Designing an antibody Fv against a Gammaproteobacterial orphan protein

The target is an orphan protein from Gammaproteobacteria, and the sequence used may be one domain of it.

Target sequence: MNNIELSESGNKLAEEIDRLACDYHIKSDQHEILKWEASILWAKSKDLIEDCGLLETLKDSTLLSKWGSYLVKEIPEVAIKVEEFHQHYNRIKSR

Starting antibody Fv, heavy chain (HC) and light chain (LC), each numbered sequentially from its first residue: VH: QVQLQESGPGLVKPSETLSLTCTVSGGSISSYYWTWIRQPPGKGLEWIGYIYSGEDTSYNPSLKSRVTISVDTSKSQFSLKLSSVTAADTAVYYCATNLGPSPPSRHAMGVWGHGTTVTVSS VL: DIQMTQSPSSVSASVGDRVTITCRASQGFWFKLAWYQQKPGKAPKLLIYAADILQSGVPSRFSGSGSGTDFTLTISSLQPEDFATYYCQQSSNGLWTFGQGTKVEIK

Predicted structure:
């Protein structure tokens, strides 16, 4: 999958997660984590095309791995896609 | 870097309004959660409430009818008003704010003031 | 709102002992759980946030675990400076609550 195709899949996934967040109360853990994950996916998808980097607050991969496990528990089908996207993104950026 | 200091009267008469100010230094008051917490003598911590981004408040349901938290950005201060106090409101009052801006850390109180003792007595 | 119940209320232990403090929530939540240490006459100090993330500068003998309704703070090898009262705090759903506290006494 090239950078353009990965970026398109990231944007679609972000939109799906952003809509899903609306199923939860605005102050809930689920809403907050889903909105944050959507923001990360949008930022990484943009970076794949523009090579513009990420905001400092979005670079903490330790926080992503922790909250990915909550996504797997609550919404397993979506969480698998999120994990696959981040792994592919990381392989591209680690070169 | 952010430092907090509580100020206000140490003695308040019953039925009056307790008024405290927290002065913020070494950072911007537009940070996330500006919080008041109290501790009665020999007892545990009790959350009073917060103001988020200068406008969104949340209060402990047991205190909600008597509490107002507000921000004065020009003075880098946020305040607590607790009306109709009784002896049960005698406590050490702390102001506090969040550790950082990301969701895991923004709800944890990483910065605390030193506390100020308020006694409600006639 | 979510009530937090700590146990035990107090514990007396020797230096080097493993100490475990628990908090139980009346309703489950994901990650918005913090642990604080408070020494007499001082403000609380943040130890653990997001259930299991150690705050910078806190000794590695402190650890947190749990999710849902059951959370623990563990001190793997108690030191004399760990004499204090410990509080959990949840911050889910915009209404925050503290546990009632656990006093740790060193023999």

The structures and binding effects described here were all computed, not measured.

1. Entry one, HC Pro103→Arg with LC Asp52→Gly, against the target: a predicted regression from the parent, which was kept. In the parent, Pro103 in CDR-H3 packed against target Glu32 and Trp36, while Asp52 in CDR-L2 formed a salt bridge with target Lys66. Neither new residue could be placed with confidence. Glycine has no side chain and so cannot pair with a lysine, which may account for part of the loss, but the two substitutions were not separated.

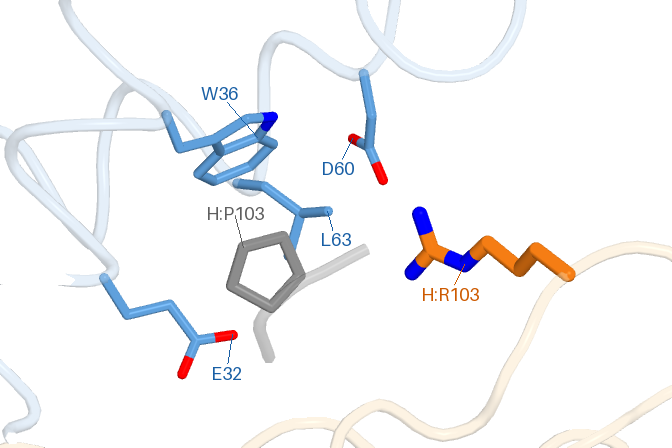
HC Pro103→Arg, with the old side chain in gray, the new one in orange and target residues Glu32, Trp36, Asp60 and Leu63 in blue. Throughout, dashed lines are the polar contacts of just the one model drawn; the discussion ignores those that don't recur across predictions.

2. HC Pro103→Lys with LC Phe29→Ala was worth a look, because the pair was predicted to leave binding to the target about where it was. The parent stayed in place. Lys103 gave up the proline's packing on Glu32 and Trp36 for a salt bridge with target Asp60. In CDR-L1, Phe29 had made only slight contact with target Asp29, and Ala29 made none that lasted. The antibody also shifted on the target: HC Thr57 and LC Asn93 gained hydrogen bonds to Lys27 and Asp29, while HC Pro104 lost its packing on Leu63 and LC Trp30 lost contacts with Asp29 and Gln30. These gains and losses may simply have offset each other.

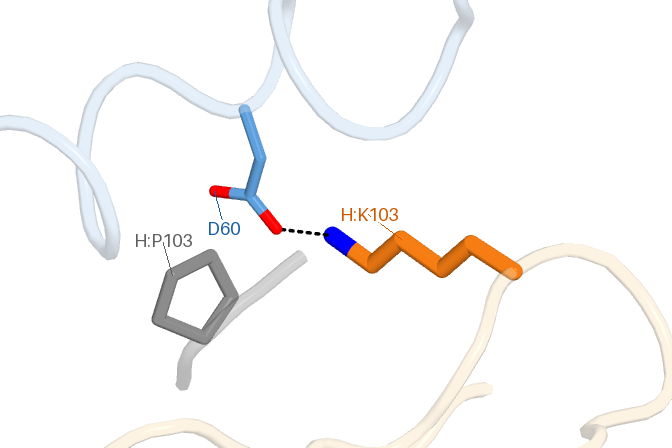
HC Pro103→Lys, with the old binder laid onto the new pose and target Asp60 drawn.

3. Of the two, the parent and the mutant with HC Pro104→Lys and LC Ser92→Asp, the better predicted binder of the target was the parent, by a wide margin, so it was retained. Pro104 in CDR-H3 had packed on target Leu63 and Trp67, and Ser92 in CDR-L3 had hydrogen-bonded to target Asp29. The mutant's contacts at both positions were unreliable. One likely problem was charge: Asp92 set a second negative group near Asp29.

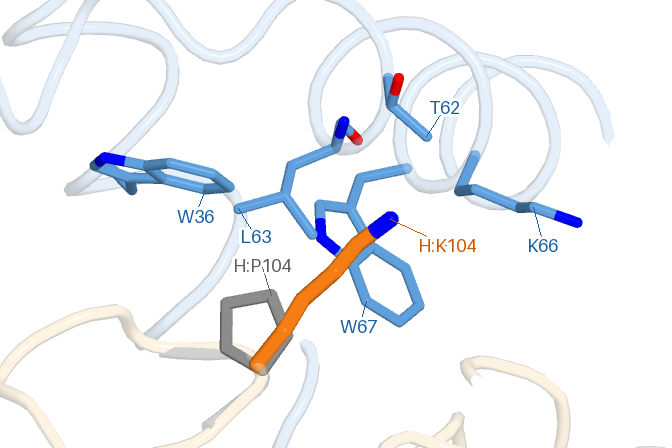
HC Pro104→Lys, laid onto the earlier design's pose, with target residues Trp36, Thr62, Leu63, Lys66 and Trp67.

4. Binder with HC Ser58→Ala and LC Ser92→Glu: a weaker predicted hit than the parent, which again went forward unchanged. Ser58 in CDR-H2 had only grazed target Lys27, so there was little contact to lose there. Ser92 had its hydrogen bond to Asp29. Glutamate, like aspartate before it, brings negative charge towards that acidic residue, and repulsion is a reasonable inference, although no dependable placement was obtained for either new side chain.

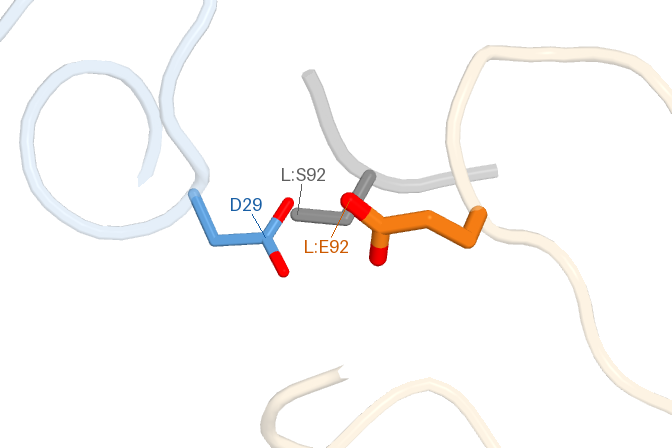
LC Ser92→Glu, shown with target Asp29.

5. For this binder, HC Pro101→Glu and HC Pro103→Leu together were predicted to help binding, and both became part of the parent. Leu103 kept the contacts with target Glu32 and Trp36 and added Ile33 and Leu63. Its larger nonpolar side chain suits those residues, which probably contributed. Glu101, also in CDR-H3, made only light contact with target Trp36 and Thr57. Elsewhere, the backbone of HC Thr57 now hydrogen-bonded to Lys27, and LC Asn93 bonded to Asp29 through both its backbone and its side chain. LC Trp30 lost its contacts with Asp29 and Gln30.

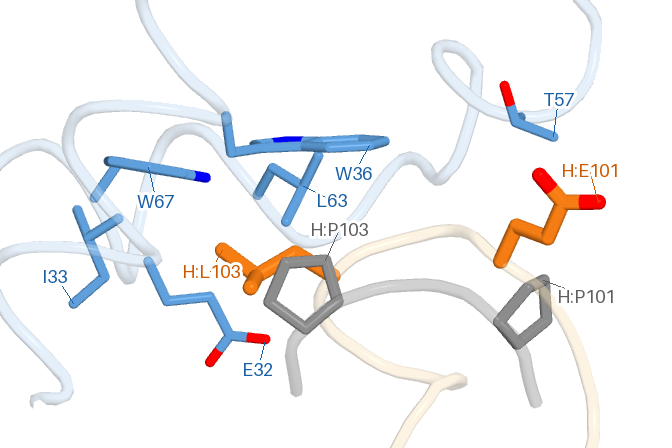
HC Pro103→Leu and HC Pro101→Glu, with target residues Glu32, Ile33, Trp36, Thr57, Leu63 and Trp67.

6. Entry six, HC Tyr50→Trp, HC Leu103→Ile and LC Asn93→Asp, against the target: a large predicted regression from the parent, and none of the three was kept. Tyr50 in CDR-H2 had scarcely met target Lys27, but Leu103 packed on four target residues and Asn93 held Asp29 by two hydrogen bonds. The new contacts could not be read reliably. Replacing neutral asparagine with a negative residue beside Asp29 is a plausible source of trouble, though the blame cannot be assigned among three changes.

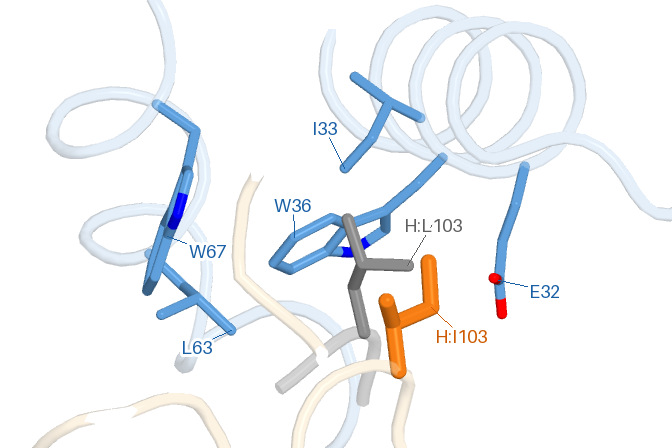
HC Leu103→Ile, with target residues Glu32, Ile33, Trp36, Leu63 and Trp67.

7. HC Pro104→His with LC Asn93→Leu was worth a look, because the pair was predicted to impair binding to the target severely. The parent stood. Pro104 was by then packing on target Asp60 and Leu63, and Asn93 was still bonded to Asp29 through backbone and side chain. Leucine's side chain cannot hydrogen-bond, so that link to the backbone of Asp29 would have been lost. What histidine did at 104 remained unclear, as the mutant's interface was not confidently modelled.

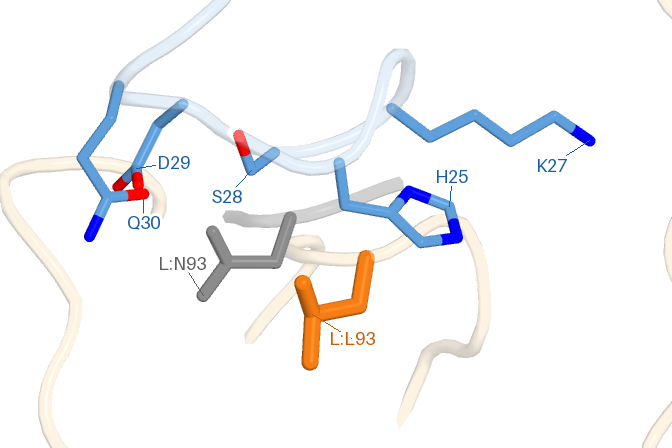
LC Asn93→Leu, with target residues His25, Lys27, Ser28, Asp29 and Gln30.

8. Of the two, the parent and the mutant with LC Phe31→Gln and LC Gly94→Ile, the better predicted binder of the target was the parent, by far, and it was carried on. Phe31 in CDR-L1 had packed on target Lys66, and Gly94 in CDR-L3 sat at the edge of Lys27. No trustworthy contacts emerged for the replacements. Glutamine lacks the aromatic ring that had covered Lys66, which may have mattered; the bulkier isoleucine may have too.

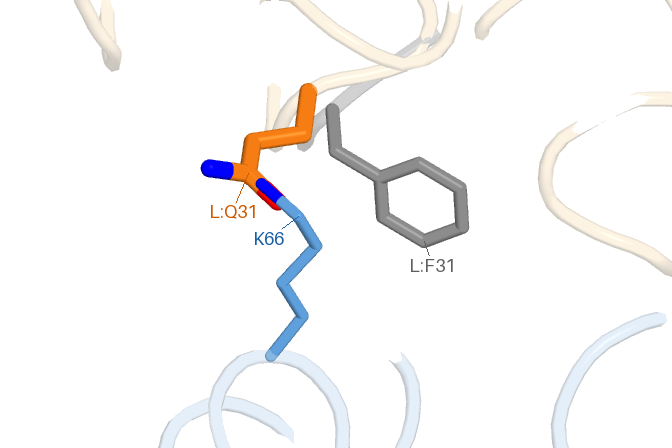
LC Phe31→Gln, laid onto the earlier design's pose, with target Lys66.

9. Binder with HC Thr57→Ser, HC Ser102→Gly and LC Ser92→Gly: a much weaker predicted hit than the parent, which was left as it was. Thr57 in CDR-H2 had used its backbone to hydrogen-bond to target Lys27. Ser102 in CDR-H3 packed on target Trp36 and hydrogen-bonded to Asp60, and Ser92 hydrogen-bonded to Asp29. Two of the three substitutions removed a contacting side chain altogether, a likely cost, but the mutant's own contacts were too uncertain to confirm it.

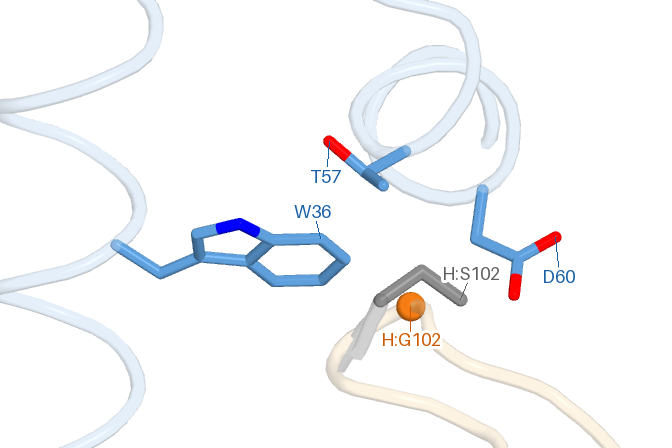
HC Ser102→Gly, with target residues Trp36, Thr57 and Asp60.

10. For this binder, HC Ser102→His, HC Pro104→Phe and LC Trp30→Glu together were predicted to help binding, and all three were carried forward. His102 kept the packing on target Trp36 and added Thr57 and Leu63, at the price of the bond to Asp60. Phe104 packed on Leu63, Lys66 and Trp67. Glu30 in CDR-L1 held on to Tyr70, let go of Ile33 and formed a salt bridge with Lys73. Opposite charges at that last site, and more aromatic surface in CDR-H3, fit the result, but their shares are unknown.

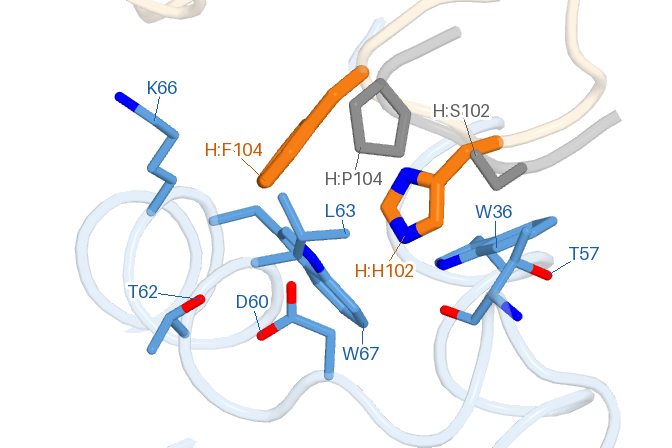
HC Ser102→His and HC Pro104→Phe, with target residues Trp36, Thr57, Asp60, Thr62, Leu63, Lys66 and Trp67.

11. Entry eleven, HC Leu103→Pro with LC Tyr49→Trp, against the target: a large predicted improvement on the parent, so both entered it. Proline thus returned to position 103, where it packed on target Glu32, Trp36 and Trp67, giving up only leucine's contact with Ile33. Trp49, a framework residue, packed on target Leu63, where Tyr49 had made no steady contact. That added aromatic-to-nonpolar contact may have helped. Nearby, His102 gained Trp67, and Phe104 exchanged Leu63 for Tyr70.

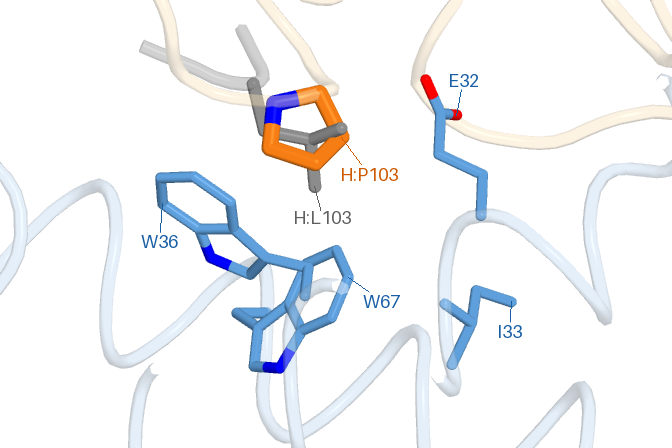
HC Leu103→Pro, with target residues Glu32, Ile33, Trp36 and Trp67.

12. HC His102→Phe with LC Ile53→Leu was worth a look, because the pair was predicted to impair binding to the target badly. The parent was kept. His102 had packed on target Trp36, Leu63 and Trp67, and Ile53 in CDR-L2 on Thr62 and Lys66. Both replacements were conservative, one aromatic for another and one nonpolar side chain for its isomer. The contacts do not explain so large a drop, since neither new residue was placed dependably.

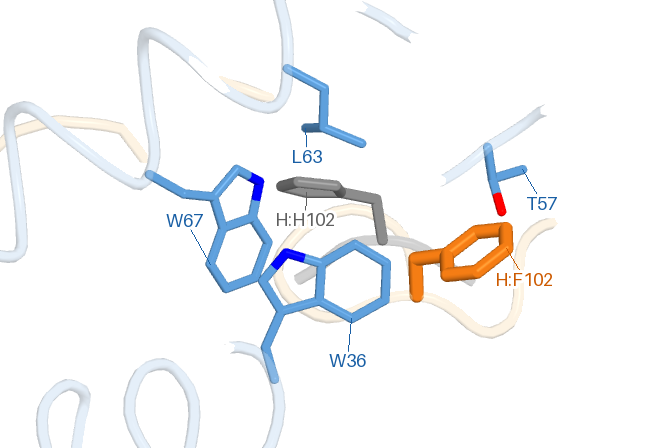
HC His102→Phe, with target residues Trp36, Thr57, Leu63 and Trp67.

13. Of the two, the parent and the mutant with LC Asp52→Tyr and LC Ile53→Arg, the better predicted binder of the target was the parent, by a wide margin, and it remained. Asp52 had its salt bridge with Lys66, and Ile53 packed on Thr62 and Lys66. Tyr52 made no lasting contact and Arg53 only brushed Leu63. The pair removed a negative charge near Lys66 and added a positive one, a poor electrostatic exchange that probably contributed.

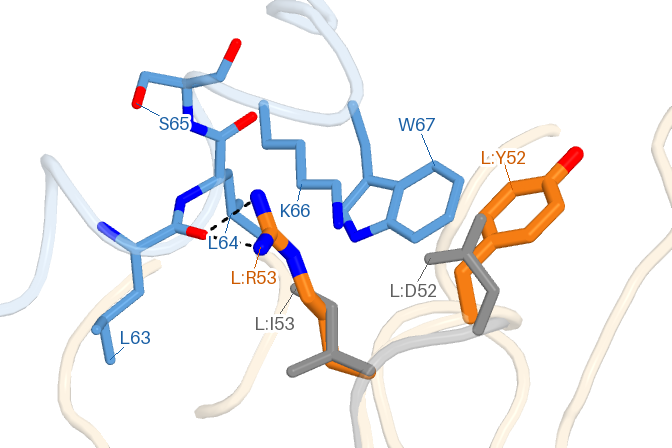
LC Ile53→Arg and LC Asp52→Tyr, with the old binder laid onto the new pose and target residues Leu63, Leu64, Ser65, Lys66 and Trp67.

14. Binder with LC Phe31→Tyr and LC Trp96→Tyr: a stronger predicted hit than the parent, and both substitutions were adopted. Tyr31 packed on target Lys66 and Tyr70 just as Phe31 had. Position 96, in CDR-L3, made no steady target contact before or after. A few packing contacts disappeared elsewhere, from HC Ser58, HC His107 and LC Asn93. The listed contacts therefore do not account for the gain.

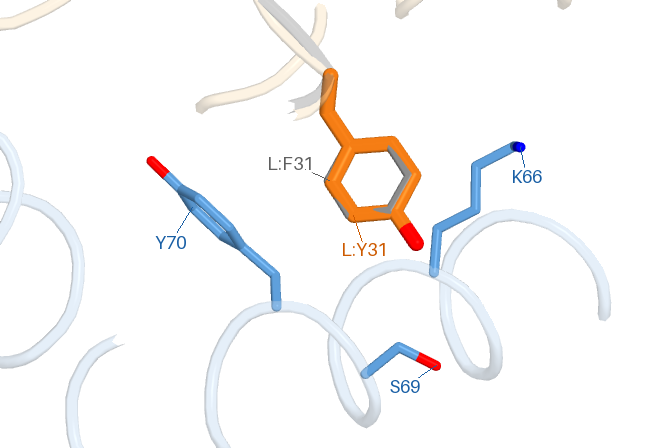
LC Phe31→Tyr, with target residues Lys66, Ser69 and Tyr70.

15. For this binder, HC Asp56→Glu and HC Phe104→Tyr together were predicted to hinder binding strongly, and neither was kept. Asp56 in CDR-H2 had formed a salt bridge with target Lys27; Glu56 lost it and packed on Ile26 instead. Tyr104 retained the packing on Lys66, Trp67 and Tyr70 and even gained hydrogen bonds to the backbone of Lys66 and Trp67. The lost salt bridge is the clearer candidate for the harm, though the two effects were not separated.

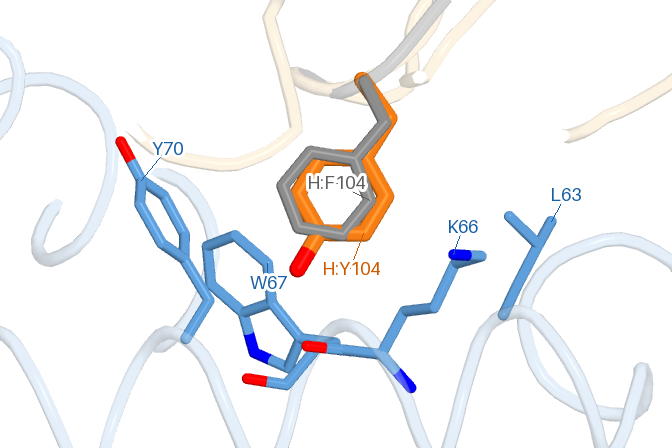
HC Phe104→Tyr, with target residues Leu63, Lys66, Trp67 and Tyr70.

The mutant from trial 14 was therefore the best overall, and was predicted to bind far better than the starting antibody. It differed from the start by HC Pro101→Glu, Ser102→His and Pro104→Phe, and by LC Trp30→Glu, Phe31→Tyr, Tyr49→Trp and Trp96→Tyr.

Final antibody Fv: VH: QVQLQESGPGLVKPSETLSLTCTVSGGSISSYYWTWIRQPPGKGLEWIGYIYSGEDTSYNPSLKSRVTISVDTSKSQFSLKLSSVTAADTAVYYCATNLGEHPFSRHAMGVWGHGTTVTVSS VL: DIQMTQSPSSVSASVGDRVTITCRASQGFEYKLAWYQQKPGKAPKLLIWAADILQSGVPSRFSGSGSGTDFTLTISSLQPEDFATYYCQQSSNGLYTFGQGTKVEIK

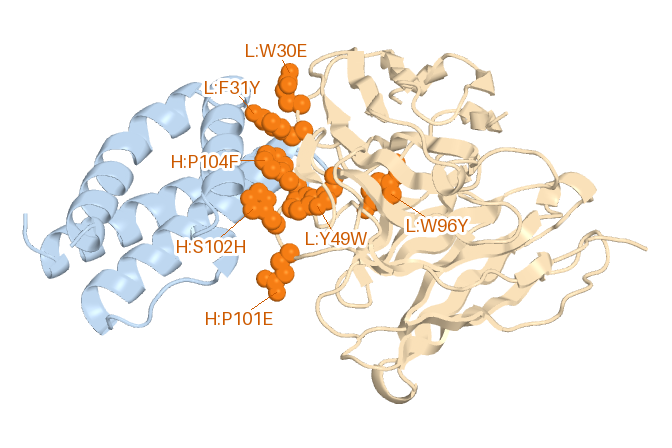
The whole final complex, with the target in pale blue, the binder in pale orange and the side chains that differ from the start as orange spheres.

What this target wants from a binder

Every trial changed at least two residues, so these lessons are what the predictions favor, not isolated effects. Against the target's Trp36, Leu63, Trp67 and Tyr70, they favor a CDR-H3 with histidine at 102, a compact nonpolar residue at 103 and phenylalanine at 104. Proline and leucine both served at 103, while isoleucine, arginine and lysine brought no gain. Glycine or phenylalanine at 102, and lysine, histidine or tyrosine at 104, appeared only in mutants that lost ground.

The target's lysines call for acidic partners: HC Asp56 for Lys27, LC Asp52 for Lys66 and LC Glu30 for Lys73. Length may matter as well as charge, since glutamate at HC 56 lost its salt bridge. Around Lys66, the predictions also favor an aromatic residue at LC 31 and isoleucine at LC 53, with LC Trp49 covering Leu63.

Target Asp29 and Glu32 want the reverse. LC Lys32 and HC Arg106 supply positive charge there, and LC Asn93 hydrogen-bonds to Asp29. Acidic residues at LC 92 or 93 are best avoided, as are changes that strip away polar side chains at those positions: every such mutant was predicted to bind less well.